The target is a HEAT repeat domain-containing protein from Nitrospinota: MDNSLEEEILHLYQEPGIGASYTNTYGEENIQKLVGKYRTLKDERMREMLAMVIRFSQSSDLATCFVSVGVLHALGRNEDVEKAYQWAETQEDRARIISHFDIGKSVADYFISA

The starting antibody Fv, with heavy (H:) and light (L:) chains each numbered sequentially: VH: QVQLQESGPGLVKPSETLSLTCTVSGFPFSNFRNHWVRQAPGKGLEWLGVINTRGYAFYNTPFTSRLTISVDTSKNQFSLKLSSVTAADTAVYYCARESFRYFEHWGQGTLVTVSS VL: EIVLTQSPDFQSVTPKEKVTITCRASQSGNIYIHWYQQKPDQSPKLLIKHTSELESGIPSRFSGSGSGTDFTLTINSLEAEDAATYYCQQSDAESSTFGQGTKLEIK

Structure prediction before any mutation:
Amino acid sequence: MDNSLEEEILHLYQEPGIGASYTNTYGEENIQKLVGKYRTLKDERMREMLAMVIRFSQSSDLATCFVSVGVLHALGRNEDVEKAYQWAETQEDRARIISHFDIGKSVADYFISA
Amino acid sequence: QVQLQESGPGLVKPSETLSLTCTVSGFPFSNFRNHWVRQAPGKGLEWLGVINTRGYAFYNTPFTSRLTISVDTSKNQFSLKLSSVTAADTAVYYCARESFRYFEHWGQGTLVTVSS
Amino acid sequence: EIVLTQSPDFQSVTPKEKVTITCRASQSGNIYIHWYQQKPDQSPKLLIKHTSELESGIPSRFSGSGSGTDFTLTINSLEAEDAATYYCQQSDAESSTFGQGTKLEIK
Repeated sequence: MDNSLEEEILHLYQEPGIGASYTNTYGEENIQKLVGKYRTLKDERMREMLAMVIRFSQSSDLATCFVSVGVLHALGRNEDVEKAYQWAETQEDRARIISHFDIGKSVADYFISA
Repeated sequence: QVQLQESGPGLVKPSETLSLTCTVSGFPFSNFRNHWVRQAPGKGLEWLGVINTRGYAFYNTPFTSRLTISVDTSKNQFSLKLSSVTAADTAVYYCARESFRYFEHWGQGTLVTVSS
Repeated sequence: EIVLTQSPDFQSVTPKEKVTITCRASQSGNIYIHWYQQKPDQSPKLLIKHTSELESGIPSRFSGSGSGTDFTLTINSLEAEDAATYYCQQSDAESSTFGQGTKLEIK
């Protein structure tokens, strides 16, 4: 992973903070910006970002994992989304994680589809 | 267009279980949640609970001991069971589909009367 | 749990007047408030979503605003057909709540 790319992607997960404004109550801005960034990438950098988002969709940090599911859903990565749900089924906090995954998908459907 | 329709008995005896089904039709969203909301005669809307297509449900706190919501995705149906009913459970019962946190689609509602 | 408290509970109004209904949330959290109209023997009908976004097909005399804990539905020139009960609502991942309702009647 290019260190400057990784740093930029991590920044997009963190800024703005979820809940910091009414326009980012559910990570709307984070999901939109991450999808936007992905769509500017080509070839190996695109694959590197995708691998990072897939890894983060199984993160113990709730905000990180549900934002990542929203991104994967917006990108049409249905198999990767399913793997994230399967991972969530194994977690002690599975009902809460899965309910937030549903939010991430609905954000993607509302703001990014088409 | 998404459509929802409630079905079930309109009369239930006290102490028995109220059981309703909501059938959803139309093009499926890739992600949606289904809610139950009721309204006693002359009263306001009371949220009962929600379920997703994977069967994970959350309930309004007063109902956690009596309420079960379930889903049958093969039939596009979700169901409500409310045990140990009393006259206070007499209400119109609505199912509703959540879009992005709001309820754009509602069933027409079904009146359930709890009476001996 | 977030409690939504509407004001007033009831209002008798004259056609053409401006009507304001408020919804106060018990907690601040950058929530979205949605507004519904319900006429007798009908299902609720979505008017406003995400605090200020007018639902398709709803007359432009309806508007919504607010932030934090204080939210408002406004009807800028009341028509006779607007006699109904109005509810505010919010949802999170695990719950939803409705305000207790505001009934509008025409004088």

All complexes here are computer models, and the binding outcomes drawn from them are predicted rather than measured.

Q: What happens with H:S30→T, H:N52→R and H:Y56→D together?

A: The variant is predicted to bind far worse than the start, which remains the working design. Originally, H:S30 grazes target H73 and K105, H:N52 hydrogen-bonds to target D102, and H:Y56 rests against target R94, A95 and I98. The variant has no reliable pose. A bulky arginine or a charge beside a partly nonpolar patch could be responsible, but the effects cannot be separated.

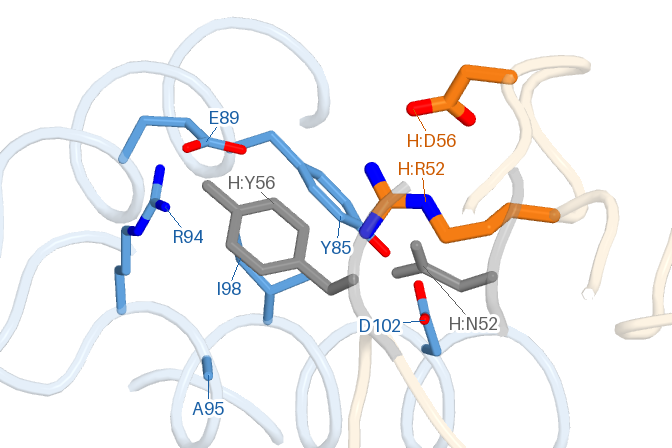
H:N52→R and H:Y56→D, with old side chains gray, new ones orange, and target Y85, E89, R94, A95, I98 and D102 blue. Here and below, any dashes link polar atoms that lie close in one sampled model; a bond that most other predictions lack is treated as absent in the text.

Q: How about combining H:R33→F, H:R54→N and H:F58→L?

A: Predicted binding is far worse, and the edits are dropped. In the working design, H:R33 hydrogen-bonds to target S99, H:R54 forms a salt bridge with target E82 and touches Y85, and H:F58 covers target A95 and S99. Losing both positive charges and shrinking H:F58 may each matter, but the variant cannot be placed with confidence.

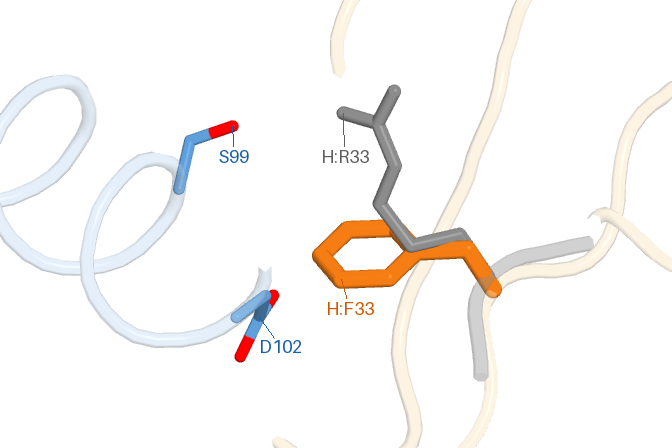
H:R33→F near target S99 and D102, with the variant laid onto the earlier pose.

Q: What does H:S30→Q do?

A: It is predicted to bind about the same and is not kept. The serine only brushes the target and glutamine finds no steady partner, so this side chain seems to contribute little.

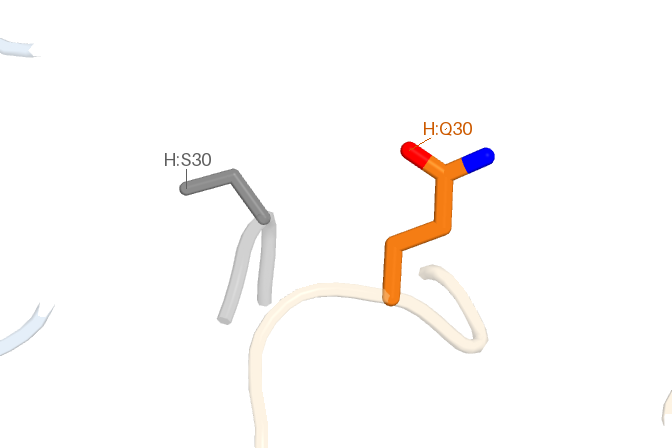
H:S30→Q, with the old binder laid onto the new pose and no target residue close enough to draw.

Q: And L:Y32→L, in CDR-L1?

A: This variant is predicted to bind worse, so tyrosine stays. It hydrogen-bonds to target E28 and the Y22 backbone while lying against T25 and Y26. Leucine's side chain cannot make such bonds, a plausible cause, although its pose is uncertain.

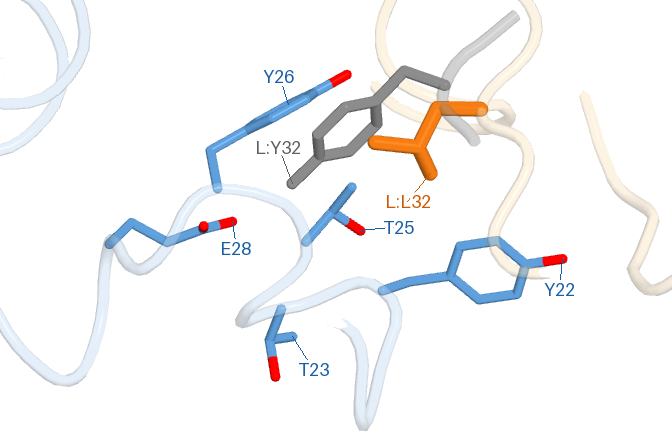
L:Y32→L with target Y22, T23, T25, Y26 and E28.

Q: How does H:N31→W fare?

A: It is predicted to bind far worse and is set aside. The asparagine hydrogen-bonds to the backbone of target D102 and nestles against D102 and K105. Tryptophan may be too large to sit so near the helix, but there is no dependable pose to confirm this.

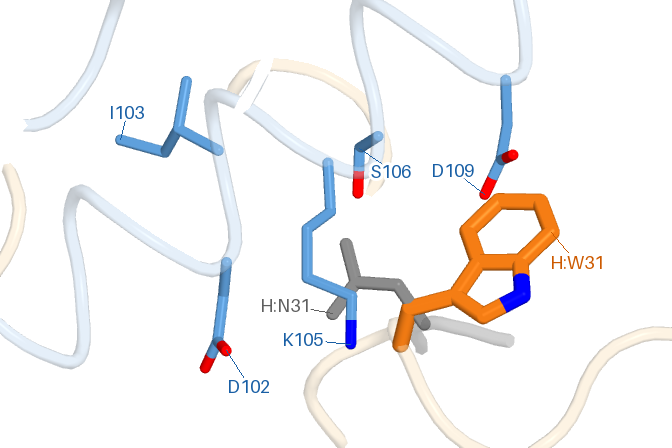
H:N31→W with target D102, I103, K105, S106 and D109.

Q: What follows from H:Y56→M?

A: Predicted binding is essentially unchanged, and the working design keeps tyrosine. Methionine covers the same target residues, R94, A95 and I98, suggesting that a large, mostly nonpolar side chain suffices. Nearby bonds shuffle, with H:N52 switching from target D102 to S99.

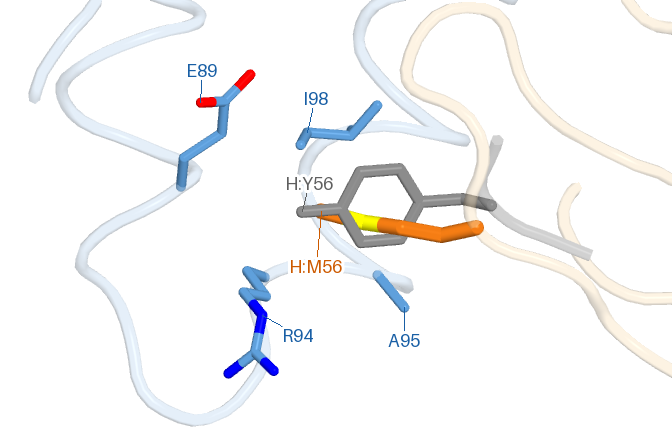
H:Y56→M with target E89, R94, A95 and I98.

Q: What about H:R33→Y?

A: The variant is predicted to bind worse and is dropped. Arginine hydrogen-bonds to target S99, whereas tyrosine yields no trustworthy pose. A rigid, neutral ring may suit this spot near the acidic target D102 less well, which would also fit the earlier variant containing H:R33→F.

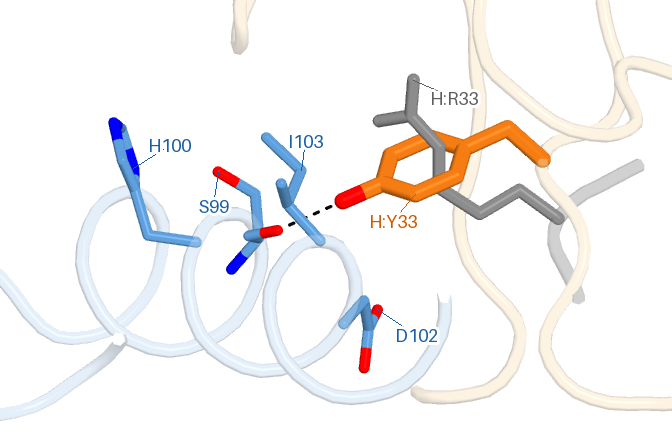
H:R33→Y with target S99, H100, D102 and I103.

Q: What is the effect of L:E53→F, in CDR-L2?

A: Binding is predicted to be far worse, so glutamate remains. It hydrogen-bonds to target Y110, which the phenylalanine side chain cannot do. That loss or the added bulk may be the cause, but the new contacts are unresolved.

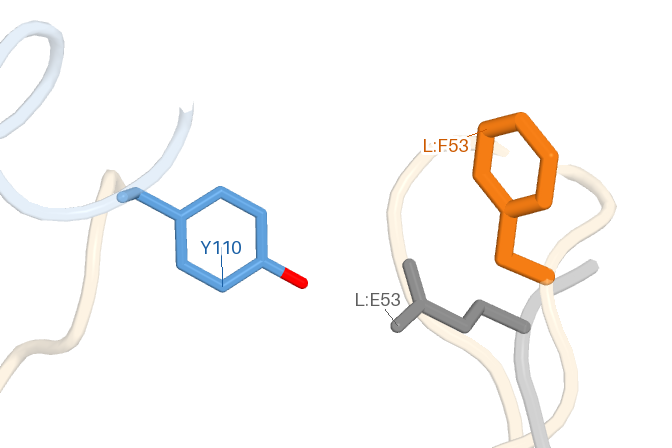
L:E53→F with target Y110.

Q: How does L:N30→S compare?

A: It is predicted to bind about as well and is not adopted. Like asparagine, serine hydrogen-bonds to the target G19 backbone and, through its own backbone, to target T25. It also bonds to the backbones of target S21 and Y22. Either small polar residue appears to suit this loop.

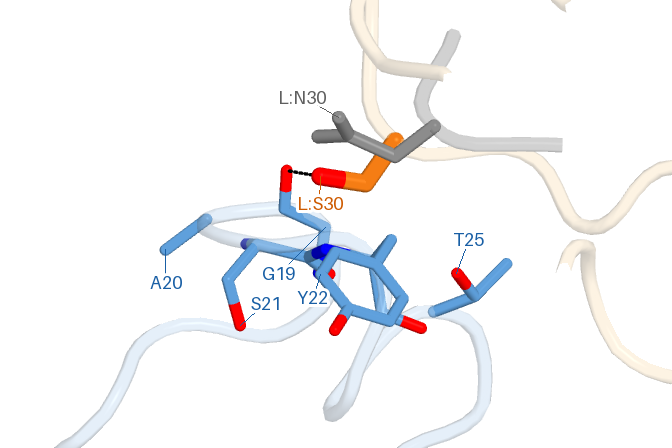
L:N30→S with target G19, A20, S21, Y22 and T25.

Q: What happens when H:E104→D, L:T51→N and L:S91→G come together?

A: The variant is predicted to bind far better and becomes the working design. Direct contacts do not explain why. H:104 has no steady target contact either way, L:N51 only skims target Y22, and L:91 loses its backbone hydrogen bond to target Y26.

Elsewhere, H:N52 trades its bond to target D102 for bonds to S99 and the A95 backbone, while H:R33 gives up its bond to target S99 and leans on D102. The loops may settle differently, but no single edit can be credited.

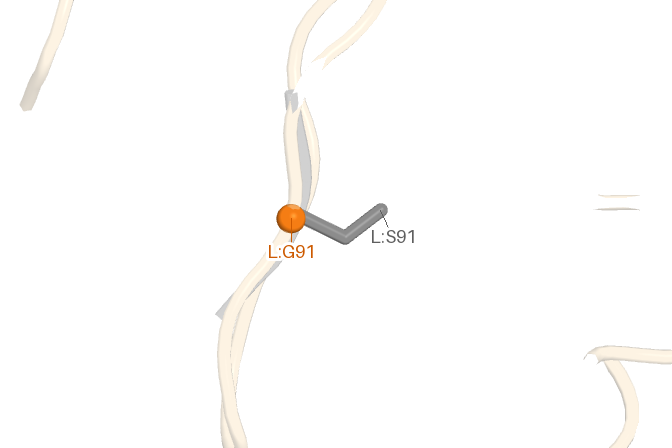
L:S91→G, with no target residue close enough to draw.

Q: What does H:F29→V change?

A: Predicted binding stays level, and the edit is left out. Neither residue steadily touches the target, and a restored hydrogen bond from H:R33 to target S99 brings no evident benefit.

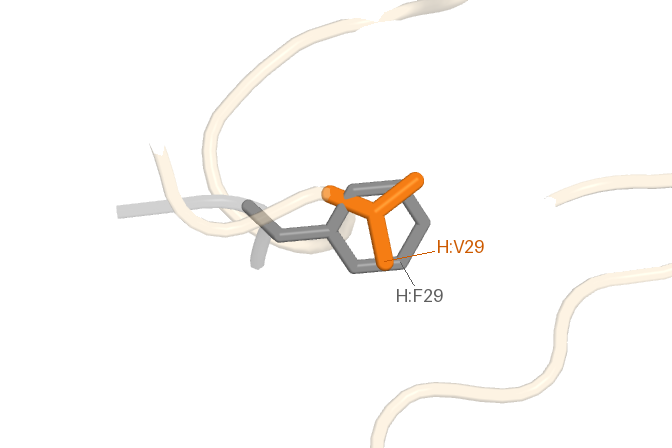
H:F29→V, with no target residue near enough to show.

Q: How about H:Y102→W with L:N30→R and L:I31→F?

A: This combination is predicted to bind worse and is discarded. Tryptophan preserves the contact with target Y110, and L:31 exchanges a faint touch on target Y22 for faint ones on T25 and Y26. L:R30 loses the hydrogen bond to the target G19 backbone and only grazes T25. Arginine may be too long here, though the other edits could share the blame.

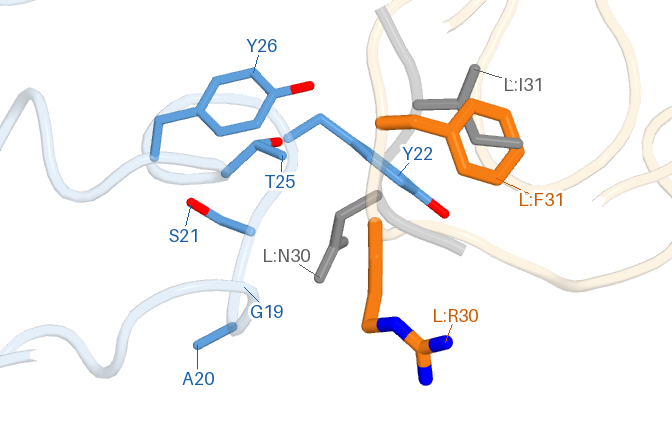
L:N30→R and L:I31→F with target G19, A20, S21, Y22, T25 and Y26.

Q: And L:A93→Y, in CDR-L3?

A: It is predicted to bind better and joins the working design. Alanine touches target S99 and H100, with a backbone hydrogen bond to Y26. Tyrosine gives up that bond but spreads across target Y26, F66, H100 and I103. Its ring probably fills an aromatic, largely nonpolar patch that a methyl group leaves open.

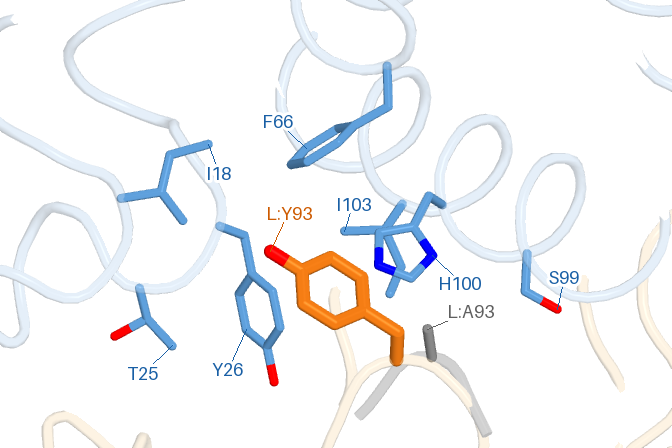
L:A93→Y with target I18, T25, Y26, F66, S99, H100 and I103.

Q: What comes of L:G91→I?

A: The variant is predicted to bind far worse, so glycine stays. In the current working design its backbone hydrogen-bonds to target Y26, and isoleucine retains that bond. Other contacts shift: H:Y102 leaves target Y110 and L:N30 stops resting on target G19, despite gains elsewhere. A bulky, branched side chain may disturb how the loops fit together.

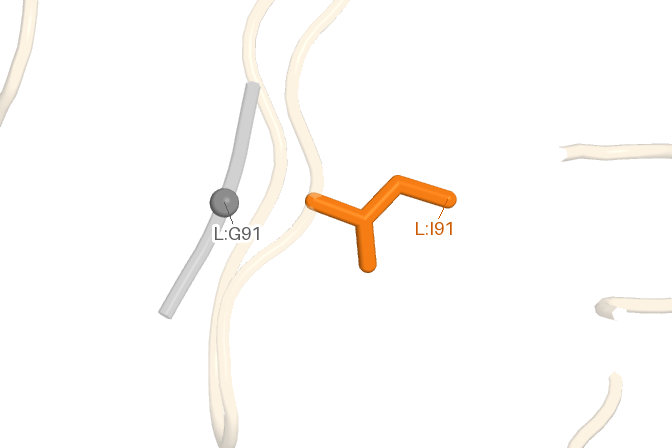
L:G91→I, with no target residue close enough to draw.

Q: How does L:Y32→N fare?

A: It is predicted to bind much the same, and tyrosine is retained. Asparagine loses the ring's packing and the bond to target E28, but keeps the hydrogen bond to the target Y22 backbone and adds one to T25. Compared with leucine, tried on an earlier design, this suggests that hydrogen bonding matters more here than the ring.

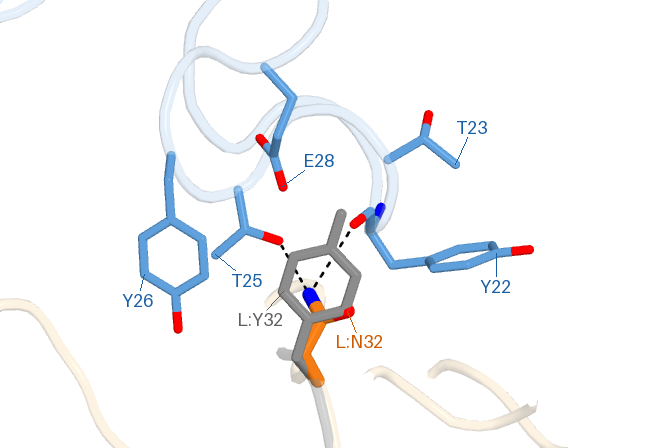
L:Y32→N with target Y22, T23, T25, Y26 and E28.

Q: What does H:R101→L do, in CDR-H3?

A: This variant is predicted to bind better and becomes the working design. Both residues lie against target Y26 and I103, but leucine presumably covers them without the cost of partly burying a charge. In addition, H:F100 regains contact with target E28 and L:D92 hydrogen-bonds to target Y26.

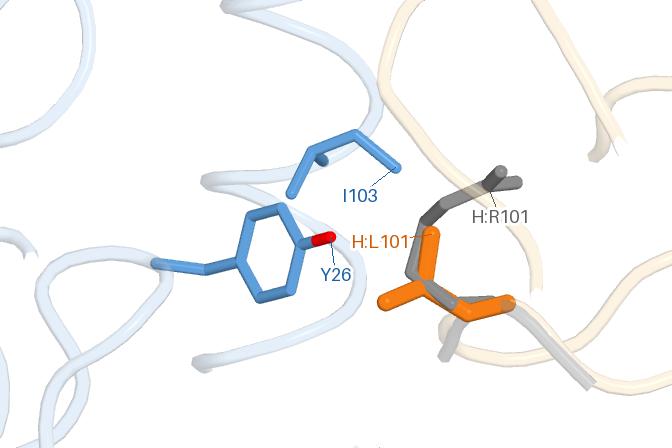
H:R101→L with target Y26 and I103.

Q: Which design ranks highest overall?

A: The one carrying H:R101→L, H:E104→D, L:T51→N, L:S91→G and L:A93→Y, which is predicted to bind far better than the start: VH: QVQLQESGPGLVKPSETLSLTCTVSGFPFSNFRNHWVRQAPGKGLEWLGVINTRGYAFYNTPFTSRLTISVDTSKNQFSLKLSSVTAADTAVYYCARESFLYFDHWGQGTLVTVSS VL: EIVLTQSPDFQSVTPKEKVTITCRASQSGNIYIHWYQQKPDQSPKLLIKHNSELESGIPSRFSGSGSGTDFTLTINSLEAEDAATYYCQQGDYESSTFGQGTKLEIK

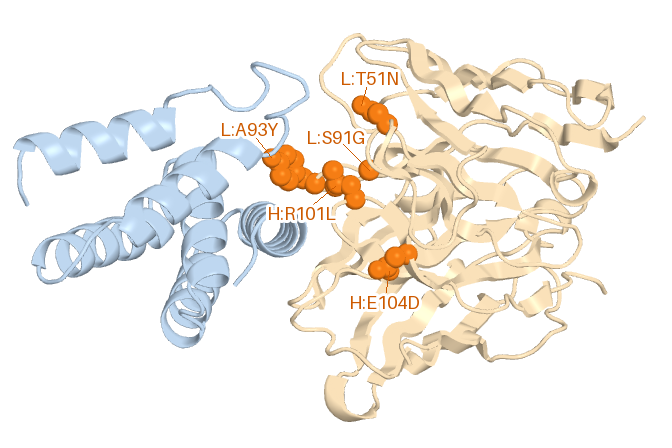
The final complex, with the target pale blue, the binder pale orange and side chains that differ from the start as orange spheres.

Q: What does this target want from a binder?

A: The predictions favor hydrophobic cover around target Y26 and I103, from leucine at H:101 and tyrosine at L:93. Alongside them, H:F100, never varied, spans a patch including target Y26, V107, Y110 and F111. At H:56, either tyrosine or methionine serves against target R94, A95 and I98.

Around this packing, the models favor polar partners: asparagine or serine at L:30 and tyrosine or asparagine at L:32 for the target's loop backbone, glutamate at L:53 for target Y110, and asparagine at H:31 and arginine at H:33 near target K105 and D102. H:N52 bonds to target S99 and H:R54 pairs with target E82, though neither is tested alone. Glycine is favored at L:91, in company with H:D104 and L:N51.

The predictions argue against bulk at L:91, leucine at L:32, and aromatic rings in place of the polar side chains at H:31, H:33 and L:53.